Biochemist: The target is a bacterial malate dehydrogenase, possibly just one domain of it. The site mixes oily side chains, which favor burial, with charged ones that are costly to take out of water. How does a nanobody accommodate both?

The target sequence is: MAKKKQKSVELKNQNITFSLENRDFEVIRFYPSKMTLDVMIFEDNIKQGIQEFPFAHLPRNIKKLVNPN

The starting nanobody is: QWQLVESGGGLVQAGGSLRLSCTASGFTSSSYVVGWYRQTAGNEREWVAFIDRDGDTYYADSVKGRFTISRDNAKNTVYLQMNSLKPEDTAVYYCATDVPRGSLSLRFDTYWGQGTPVTVSS

This is the structural model for those sequences.
């Protein structure tokens, strides 16, 4: 049986951003089956790359934007 | 060092209940994030529920209304109360926590328990 594809919610066009510890993040997509996200990290306005980020550690207001239900 | 130990799995008939426990050791914070995941053979682990630092709870659609996650900080233990169990709930259940790496705090390592098997017979 073929490996099941992960469901994702594409969020890049929603302009969801947040800041933690002097870094800025842009939410790219959300994986409900894992409760993780792909985020782009910026440090001093310099793009650092896309990284996996756990949903549970998002700021509370950002959690609501990503998973409003 | 961080260790998570699951317990409470077993064999139960459909419609029955089980309570899983996840006890953390080596952890010194009074608040932490814990999630429950499950895995069937040939598939990736799938998220079931988690409780965040603020005590907010989240559930996968397949378990909403049947499973309840809770935390007892005095015992460093998170519980998953599983009611109205179905054969489709048969899996190995794992608890996990995301721990910030060193001083970076914005990168995380995920620590997993060893798993506790749950079998729901029809």
């Amino acid at each position: 049986m073929a490996k099941k594809k992960q469901k994702s919610v594409e969020l890049k066009n929603q302009n969801i951003t947040f800041s933690l510890e002097n870094r800025d993040f842009e939410v790219i997509r959300f994986y409900p089956s894992k409760m993780t996200l792909d985020v782009m990290i910026f440090e001093d306005n310099i793009k650092q790359g896309i990284q996996e980020f756990p949903f549970a550690h998002l700021p509370r207001n950002i959690k609501k934007l990503v998973n409003p239900n | 060092q961080w260790q998570l130990v699951e317990s409470g799995g077993g064999l139960v008939q459909a419609g029955g209940s089980l309570r899983l426990s996840c006890t953390a050791s080596g952890f010194t914070s009074s608040s932490y994030v814990v999630g429950w995941y499950r895995q069937t053979a040939g598939n990736e682990r799938e998220w079931v529920a988690f409780i965040d630092r603020d005590g907010d709870t989240y559930y996968a659609d397949s378990v909403k209304g049947r499973f309840t996650i809770s935390r007892d900080n005095a015992k460093n233990t998170v519980y998953l109360q599983m009611n109205s169990l179905k054969p489709e709930d048969t899996a190995v259940y794992y608890c996990a926590t995301d721990v910030p790496r060193g001083s970076l705090s914005l990168r995380f390592d995920t620590y997993w328990g060893q798993g506790t098997p749950v079998t729901v017979s029809s």

Structural biologist: We can follow substitutions in the binder, comparing each step with the parent sequence, meaning the best design so far. All structures and changes in binding are computed, and none is confirmed by measurement. Numbering runs sequentially along each chain, without an antibody scheme.

Biochemist: Start with S105A and F108L in the binder's CDR3 loop. Ser105 grazes target Glu21, while Phe108 rests against target Phe53, Pro54 and His57. What is the impact on binding strength?

Structural biologist: Predicted strength is essentially unaffected, so the parent sequence stays. Leu108 keeps target Pro54 and His57 but loses Phe53, and Ala105 has no steady partner. Backbone hydrogen bonds from binder Trp47, Asp98 and Leu106 also disappear, so the contacts don't explain the tolerance.

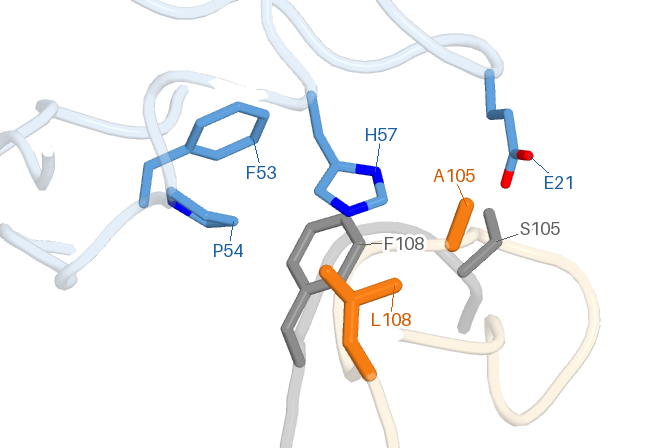
F108L and S105A beside target Glu21, Phe53, Pro54 and His57, with old side chains gray, new ones orange and target residues blue. The close-ups each come from a single predicted structure, whose polar contacts are dashed; a bond that most other predictions lack is treated as absent in the text.

Biochemist: Binder Val33, in CDR1, touches target Ala56, and binder Arg107 lies against target Gln51 and hydrogen-bonds to it. Does V33I with R107K reduce binding?

Structural biologist: No, modelled binding holds, though neither is kept. The larger Ile33 adds target His57, while Lys107 only brushes Gln51. A gain may offset a loss, or both may matter little.

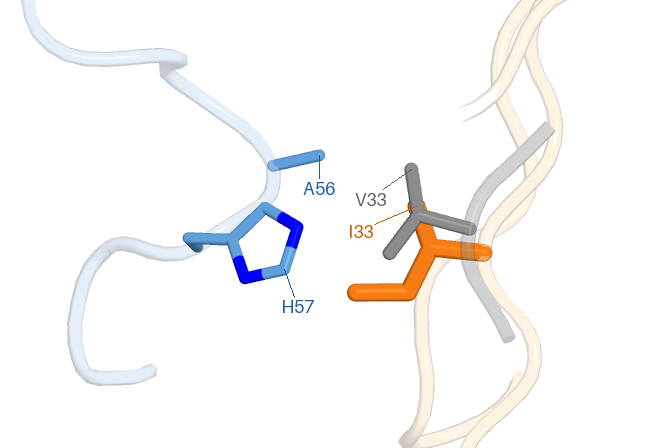
V33I beside target Ala56 and His57.

Biochemist: Binder Leu106 sits against Arg23 and Phe25 on a target strand, with a backbone hydrogen bond to target Gln51. Is L106F a help, a hindrance, or neither?

Structural biologist: A predicted help, and it enters the parent sequence. Phe106 keeps the same partners and the backbone bond. Its broad, flat ring probably covers that aromatic and arginine surface more fully than branched leucine does.

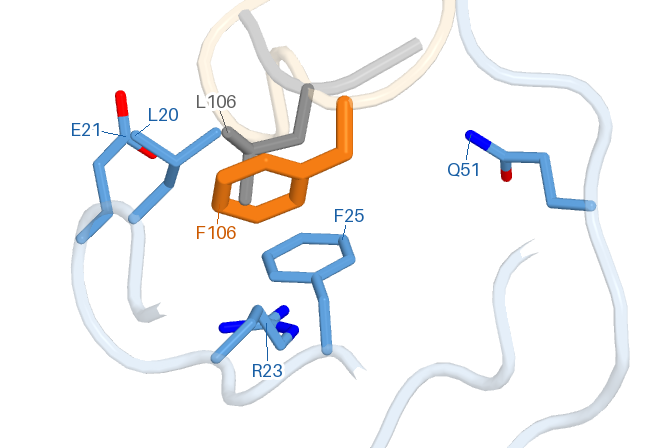
L106F among target Leu20, Glu21, Arg23, Phe25 and Gln51.

Biochemist: D98G with F106R replaces that ring and also binder Asp98, which touches target Pro54 and makes a backbone hydrogen bond to His57. Is this likely to hurt the interaction?

Structural biologist: Yes, it is predicted to hurt badly, and both are dropped. The variant cannot be placed reliably on the target, so its contacts are unknown. Arginine might repel target Arg23, and glycine might loosen CDR3, but this step cannot separate them.

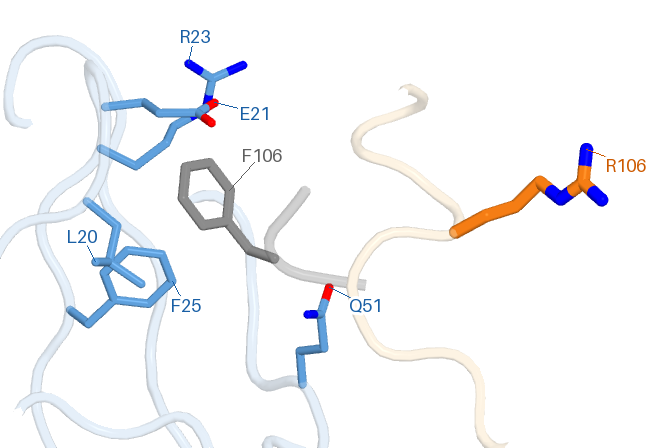
F106R laid onto the earlier design's pose, with target Leu20, Glu21, Arg23, Phe25 and Gln51.

Biochemist: In CDR2, binder Asp56 forms a salt bridge with target Arg60. Does D56E improve affinity?

Structural biologist: No, computed affinity is steady, and Asp56 stays. Glu56 makes the same bridge, suggesting that the flexible arginine accommodates an acid of either length.

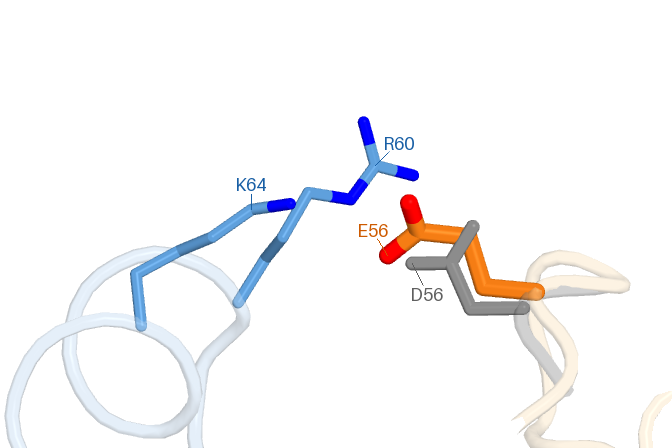
D56E near target Arg60 and Lys64.

Biochemist: D56T instead removes the charge facing target Arg60. How does binding strength respond?

Structural biologist: It is predicted to be about the same, and the parent sequence stands. Thr56 makes no lasting contact, binder Val33 loses its packing with target His57, and binder Asp54 loses its packing with Arg60. The bridge from position 56 seems dispensable, perhaps because water competes for those charges.

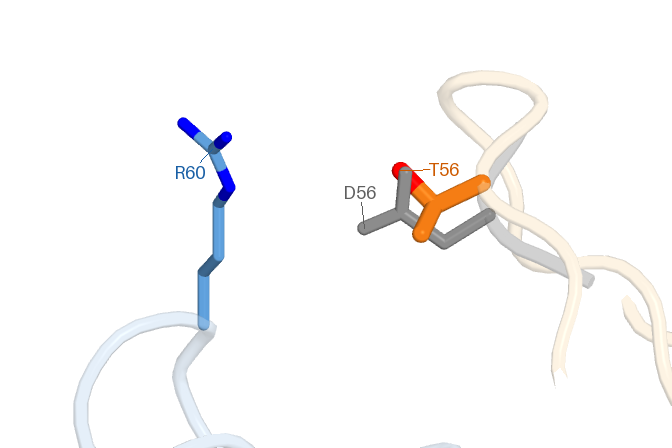
D56T near target Arg60.

Biochemist: Binder Tyr58, also in CDR2, leans on target Phe55 and Lys63. Does Y58K reduce binding?

Structural biologist: No, it increases predicted binding and is carried forward. Lys58 still touches target Phe55 and now hydrogen-bonds to the backbone of Asn67, although binder Trp47 loses contact with target Lys34. Lysine plausibly suits this spot because its hydrocarbon stem can lie along the ring while its amine reaches a backbone carbonyl.

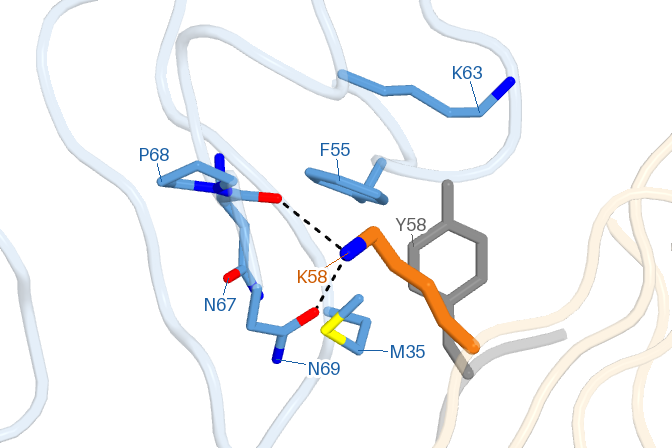
Y58K among target Met35, Phe55, Lys63, Asn67, Pro68 and Asn69.

Biochemist: R107N shortens the binder arginine that both packs against and hydrogen-bonds to target Gln51. What is your verdict: help, hindrance, or neither?

Structural biologist: Neither, really, in the predictions, so Arg107 remains. Asn107 retains a hydrogen bond to Gln51 without the packing, which suggests that the long side chain adds little.

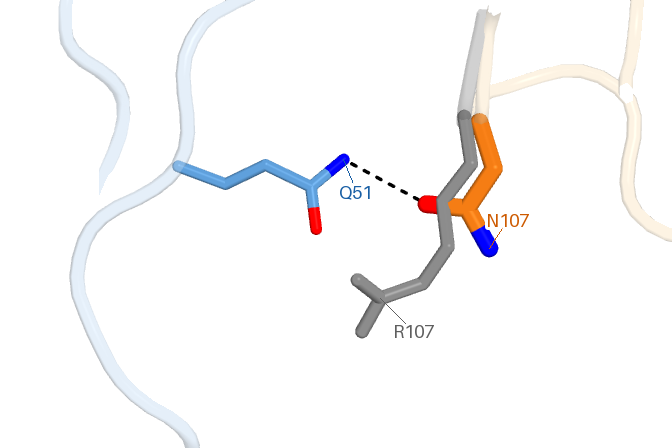
R107N beside target Gln51.

Biochemist: Binder Arg53 in CDR2 only skims target His57, while binder Phe106 now contacts target Arg23, Phe25 and Ile41. Is R53H with F106L likely to hurt?

Structural biologist: Yes, the modelled interaction weakens, and the pair is discarded. His53 just grazes target Ala56. Leu106 touches target Leu20 and Phe25 and keeps the backbone bond to Gln51, but loses Arg23 and Ile41. Losing the ring is the likelier cause, given the earlier gain from L106F alone, though His53 may contribute.

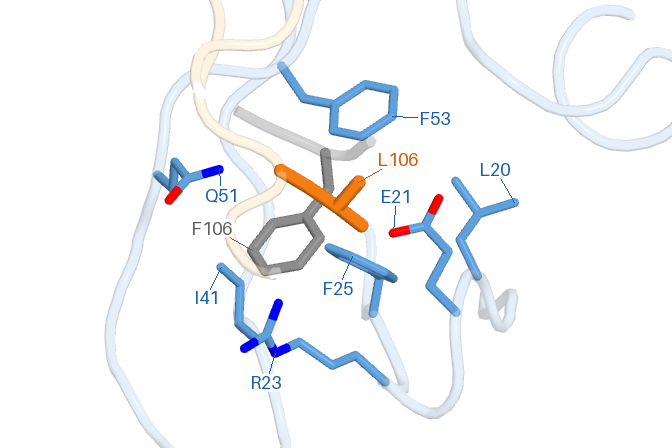
F106L among target Leu20, Arg23, Phe25, Ile41 and Gln51.

Biochemist: Binder Asp52 in CDR2 forms a salt bridge with target Lys63, and binder Lys58 spans target Phe55 and the Asn67 backbone. Does D52V with K58T improve affinity?

Structural biologist: No, predicted affinity drops sharply, and neither is kept. No trustworthy bound arrangement emerges. Valine cannot pair with a charge, and threonine is probably too short to reach that backbone, so either loss could be responsible.

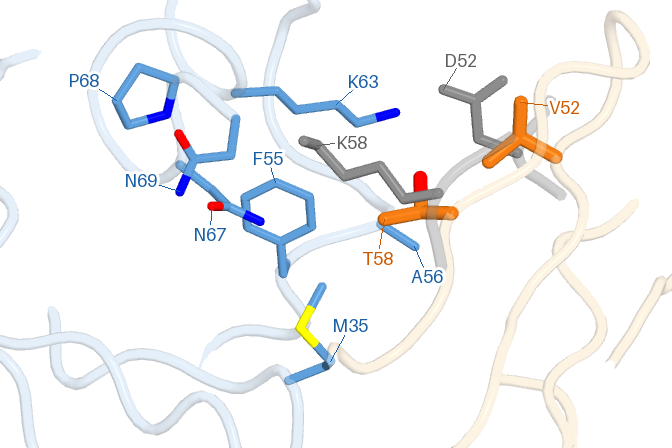
D52V and K58T with target Phe55, Ala56, Lys63, Asn67 and Asn69.

Biochemist: Binder Phe50 in CDR2 covers target Met35, Phe55 and Ala56, while Pro100 in CDR3 has no stable contact. What impact do F50L and P100R have together?

Structural biologist: Computed binding strength increases, and both join the parent sequence. Leu50 keeps target Phe55 and Ala56, and Arg100 forms a salt bridge with target Glu21. Binder Tyr37 gains a hydrogen bond to the target's Lys34 backbone, binder Lys58 settles against Asn67, and binder Phe106 trades Ile41 for Leu20. The new charge pair may help, or the smaller leucine may let the surfaces seat better. Neither substitution can take sole credit.

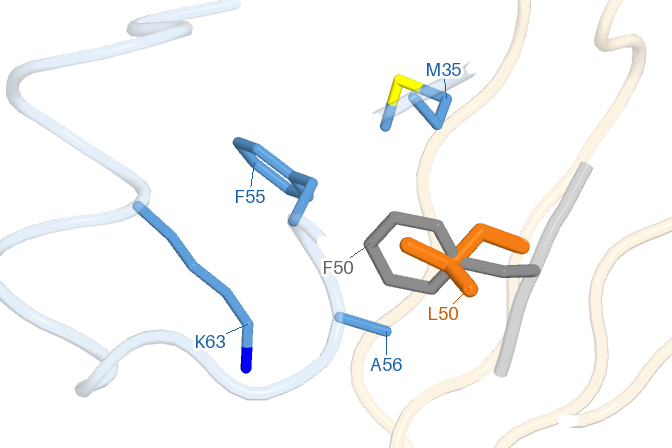
F50L beside target Met35, Phe55, Ala56 and Lys63.

Biochemist: Binder Phe106 now nestles among target Leu20, Glu21, Arg23, Phe25 and Phe53. Does F106E reduce binding?

Structural biologist: Yes, it reduces predicted binding, so Phe106 stays. Glu106 forms a salt bridge with target Arg23, touches Phe25 and Ile41, and keeps the backbone bond. It loses Leu20, Glu21 and Phe53, however, and binder Lys58 no longer rests on target Asn67. A charge pair apparently cannot repay the loss of a ring in this partly oily patch.

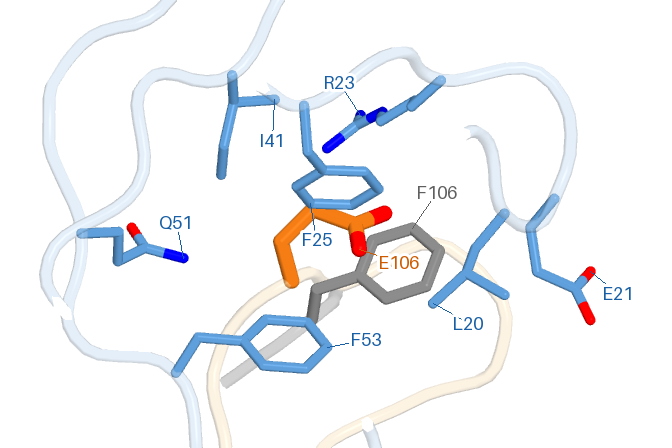
F106E among target Leu20, Glu21, Arg23, Phe25, Ile41 and Phe53.

Biochemist: Binder Asp98 in CDR3 still meets target Pro54 and has its backbone bond to His57. Would you call D98P a help, a hindrance, or neither?

Structural biologist: Neither, as modelled, and it isn't adopted. Pro98 preserves that bond and lies against both Pro54 and His57. The acid itself therefore seems unnecessary here.

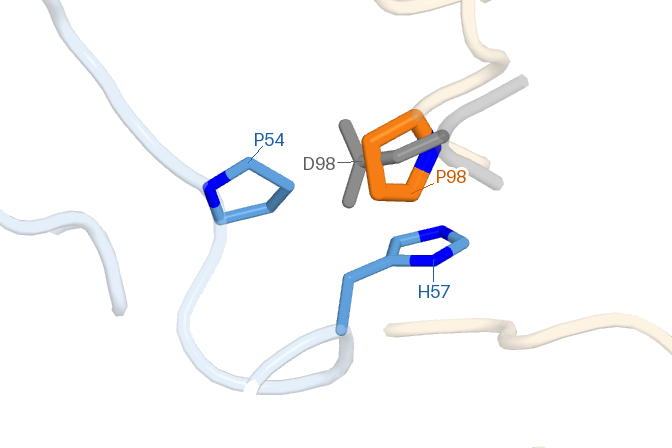
D98P beside target Pro54 and His57.

Biochemist: Binder Val33 contacts target Ala56 and His57. Is the polar substitution V33Q likely to hurt?

Structural biologist: No, the interaction is expected to stay about the same, and Val33 is retained. Gln33 keeps both contacts and adds a hydrogen bond to His57. That bond may merely replace one the amide would make with water.

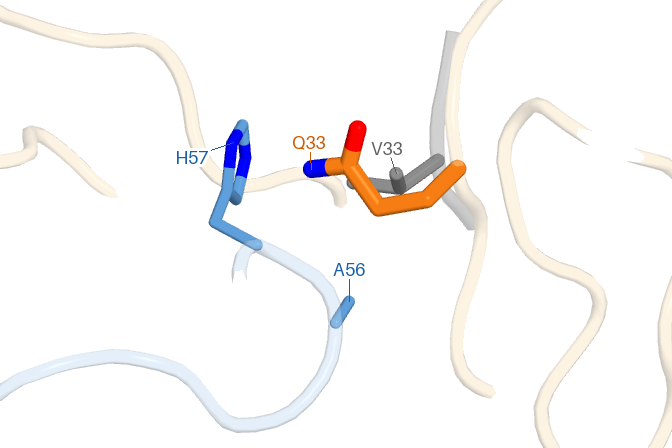
V33Q beside target Ala56 and His57.

Biochemist: Binder Leu50 touches target Phe55 and Ala56. Binder Lys58 lies against target Phe55 and Asn67, hydrogen-bonding to the backbones of Asn67 and Asn69. Does restoring the aromatics with L50F and K58Y improve affinity?

Structural biologist: No, computed affinity falls steeply, and the parent sequence stands. Phe50 regains target Met35 and Tyr58 regains Lys63, but lysine's bonds to the backbone vanish. So do binder Tyr37's bond to target Lys34 and binder Val33's contact with His57. This fits the earlier benefit of Y58K and hints that Leu50 matters too, without isolating it. Keeping binder Arg100 is not enough to compensate.

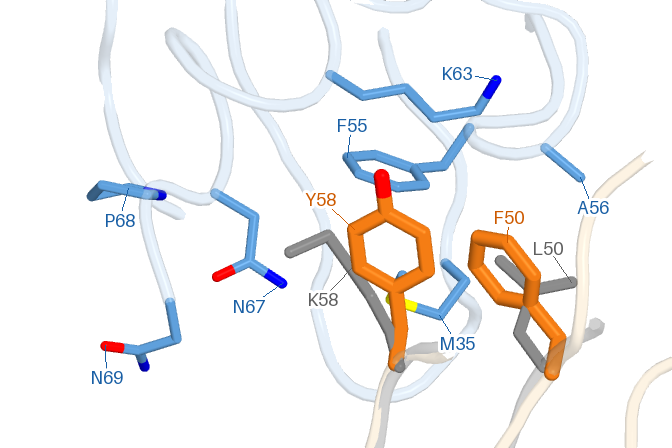
L50F and K58Y with target Met35, Phe55, Ala56, Lys63, Asn67 and Asn69.

Biochemist: Binder Arg107 now simply rests against target Gln51. What does R107T do to binding strength?

Structural biologist: Predicted strength is effectively unchanged, and the substitution is left behind. Thr107 hardly reaches Gln51. Together with the lysine and asparagine variants, this suggests a permissive position.

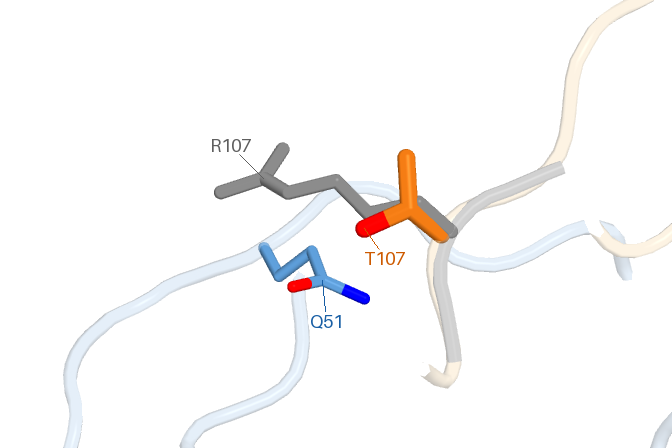
R107T beside target Gln51.

Biochemist: Binder Ser103 in CDR3 brushes target Glu21, and binder Phe106 fills the patch around target Phe25. Does S103E with F106G reduce binding?

Structural biologist: Yes, modelled binding is reduced, and neither is kept. Glu103 still only brushes Glu21, while Gly106 retains just the backbone bond to target Gln51. Binder Leu50 gains target Met35 and binder Ser105 gains a backbone bond to target Arg23, but binder Arg107 comes close to that same positive residue. Lost ring packing is a plausible cause, though repulsion between like charges may contribute.

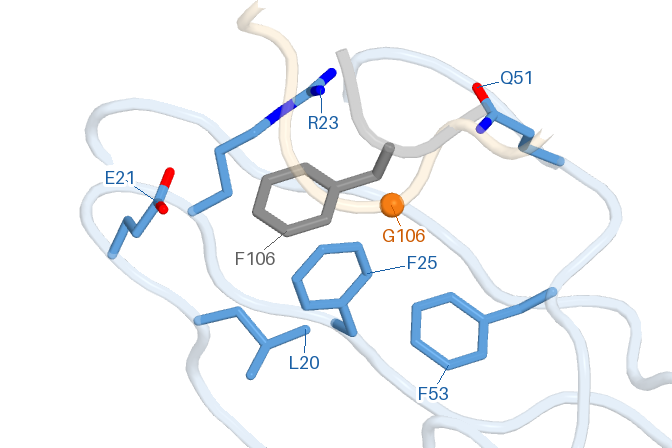
F106G among target Leu20, Glu21, Arg23, Phe25, Gln51 and Phe53.

Biochemist: D52Q puts a neutral amide in place of the binder acid paired with target Lys63. Help, hindrance, or neither?

Structural biologist: A large predicted hindrance, so Asp52 stays. The variant has no dependable placement from which to read contacts. Because this substitution comes alone, it points to the salt bridge as important, although glutamine's extra length could also interfere. Losing Asp52 may likewise explain the result of D52V with K58T.

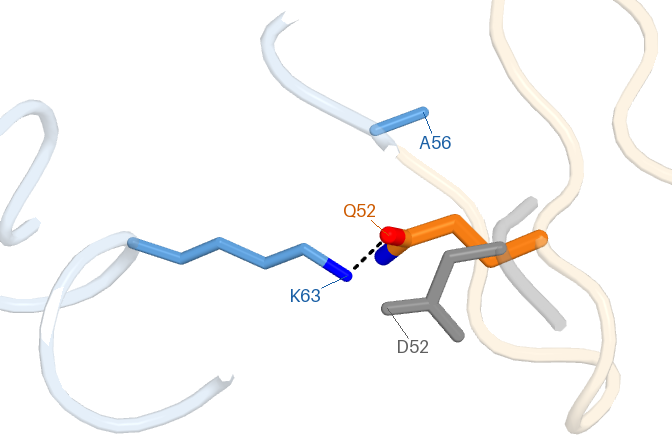
D52Q beside target Ala56 and Lys63.

Biochemist: Which design comes out best overall?

Structural biologist: The one carrying F50L, Y58K, P100R and L106F. It is predicted to bind far better than the starting nanobody, with moderate confidence in the modelled interface.

Its sequence is: QWQLVESGGGLVQAGGSLRLSCTASGFTSSSYVVGWYRQTAGNEREWVALIDRDGDTKYADSVKGRFTISRDNAKNTVYLQMNSLKPEDTAVYYCATDVRRGSLSFRFDTYWGQGTPVTVSS

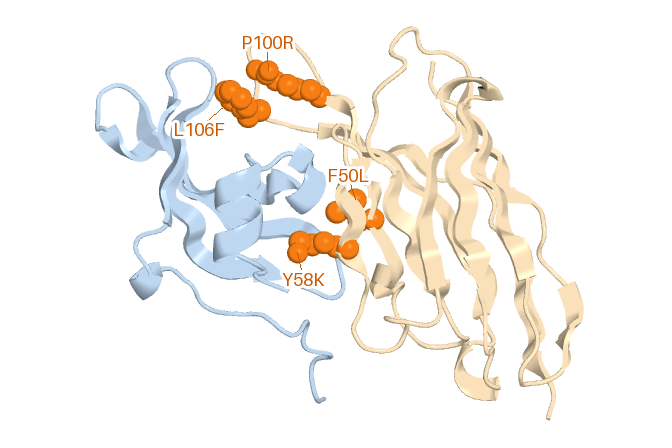
The whole final complex, with the target pale blue, the binder pale orange and side chains that differ from the start as orange spheres.

Biochemist: So what does this target want from a binder?

Structural biologist: The predictions favor an aromatic ring at binder position 106, against target Leu20, Arg23, Phe25 and Phe53. They favor aspartate at 52, paired with target Lys63, and lysine at 58, reaching past target Phe55 to the backbones of Asn67 and Asn69. Binder Leu50 and Arg100 are favored as a pair, the first on target Phe55 and Ala56, the second opposite target Glu21. The binder's framework residues Tyr37, Glu44 and Trp47 also make contacts, but their importance is untested.

Binder positions 33, 56 and 107 tolerate the alternatives tried, as 98 tolerates proline, without predicted gain. The predictions argue against neutralizing Asp52, restoring aromatics at both 50 and 58, or exchanging Phe106 for something small or charged, even when that exchange offers a new salt bridge.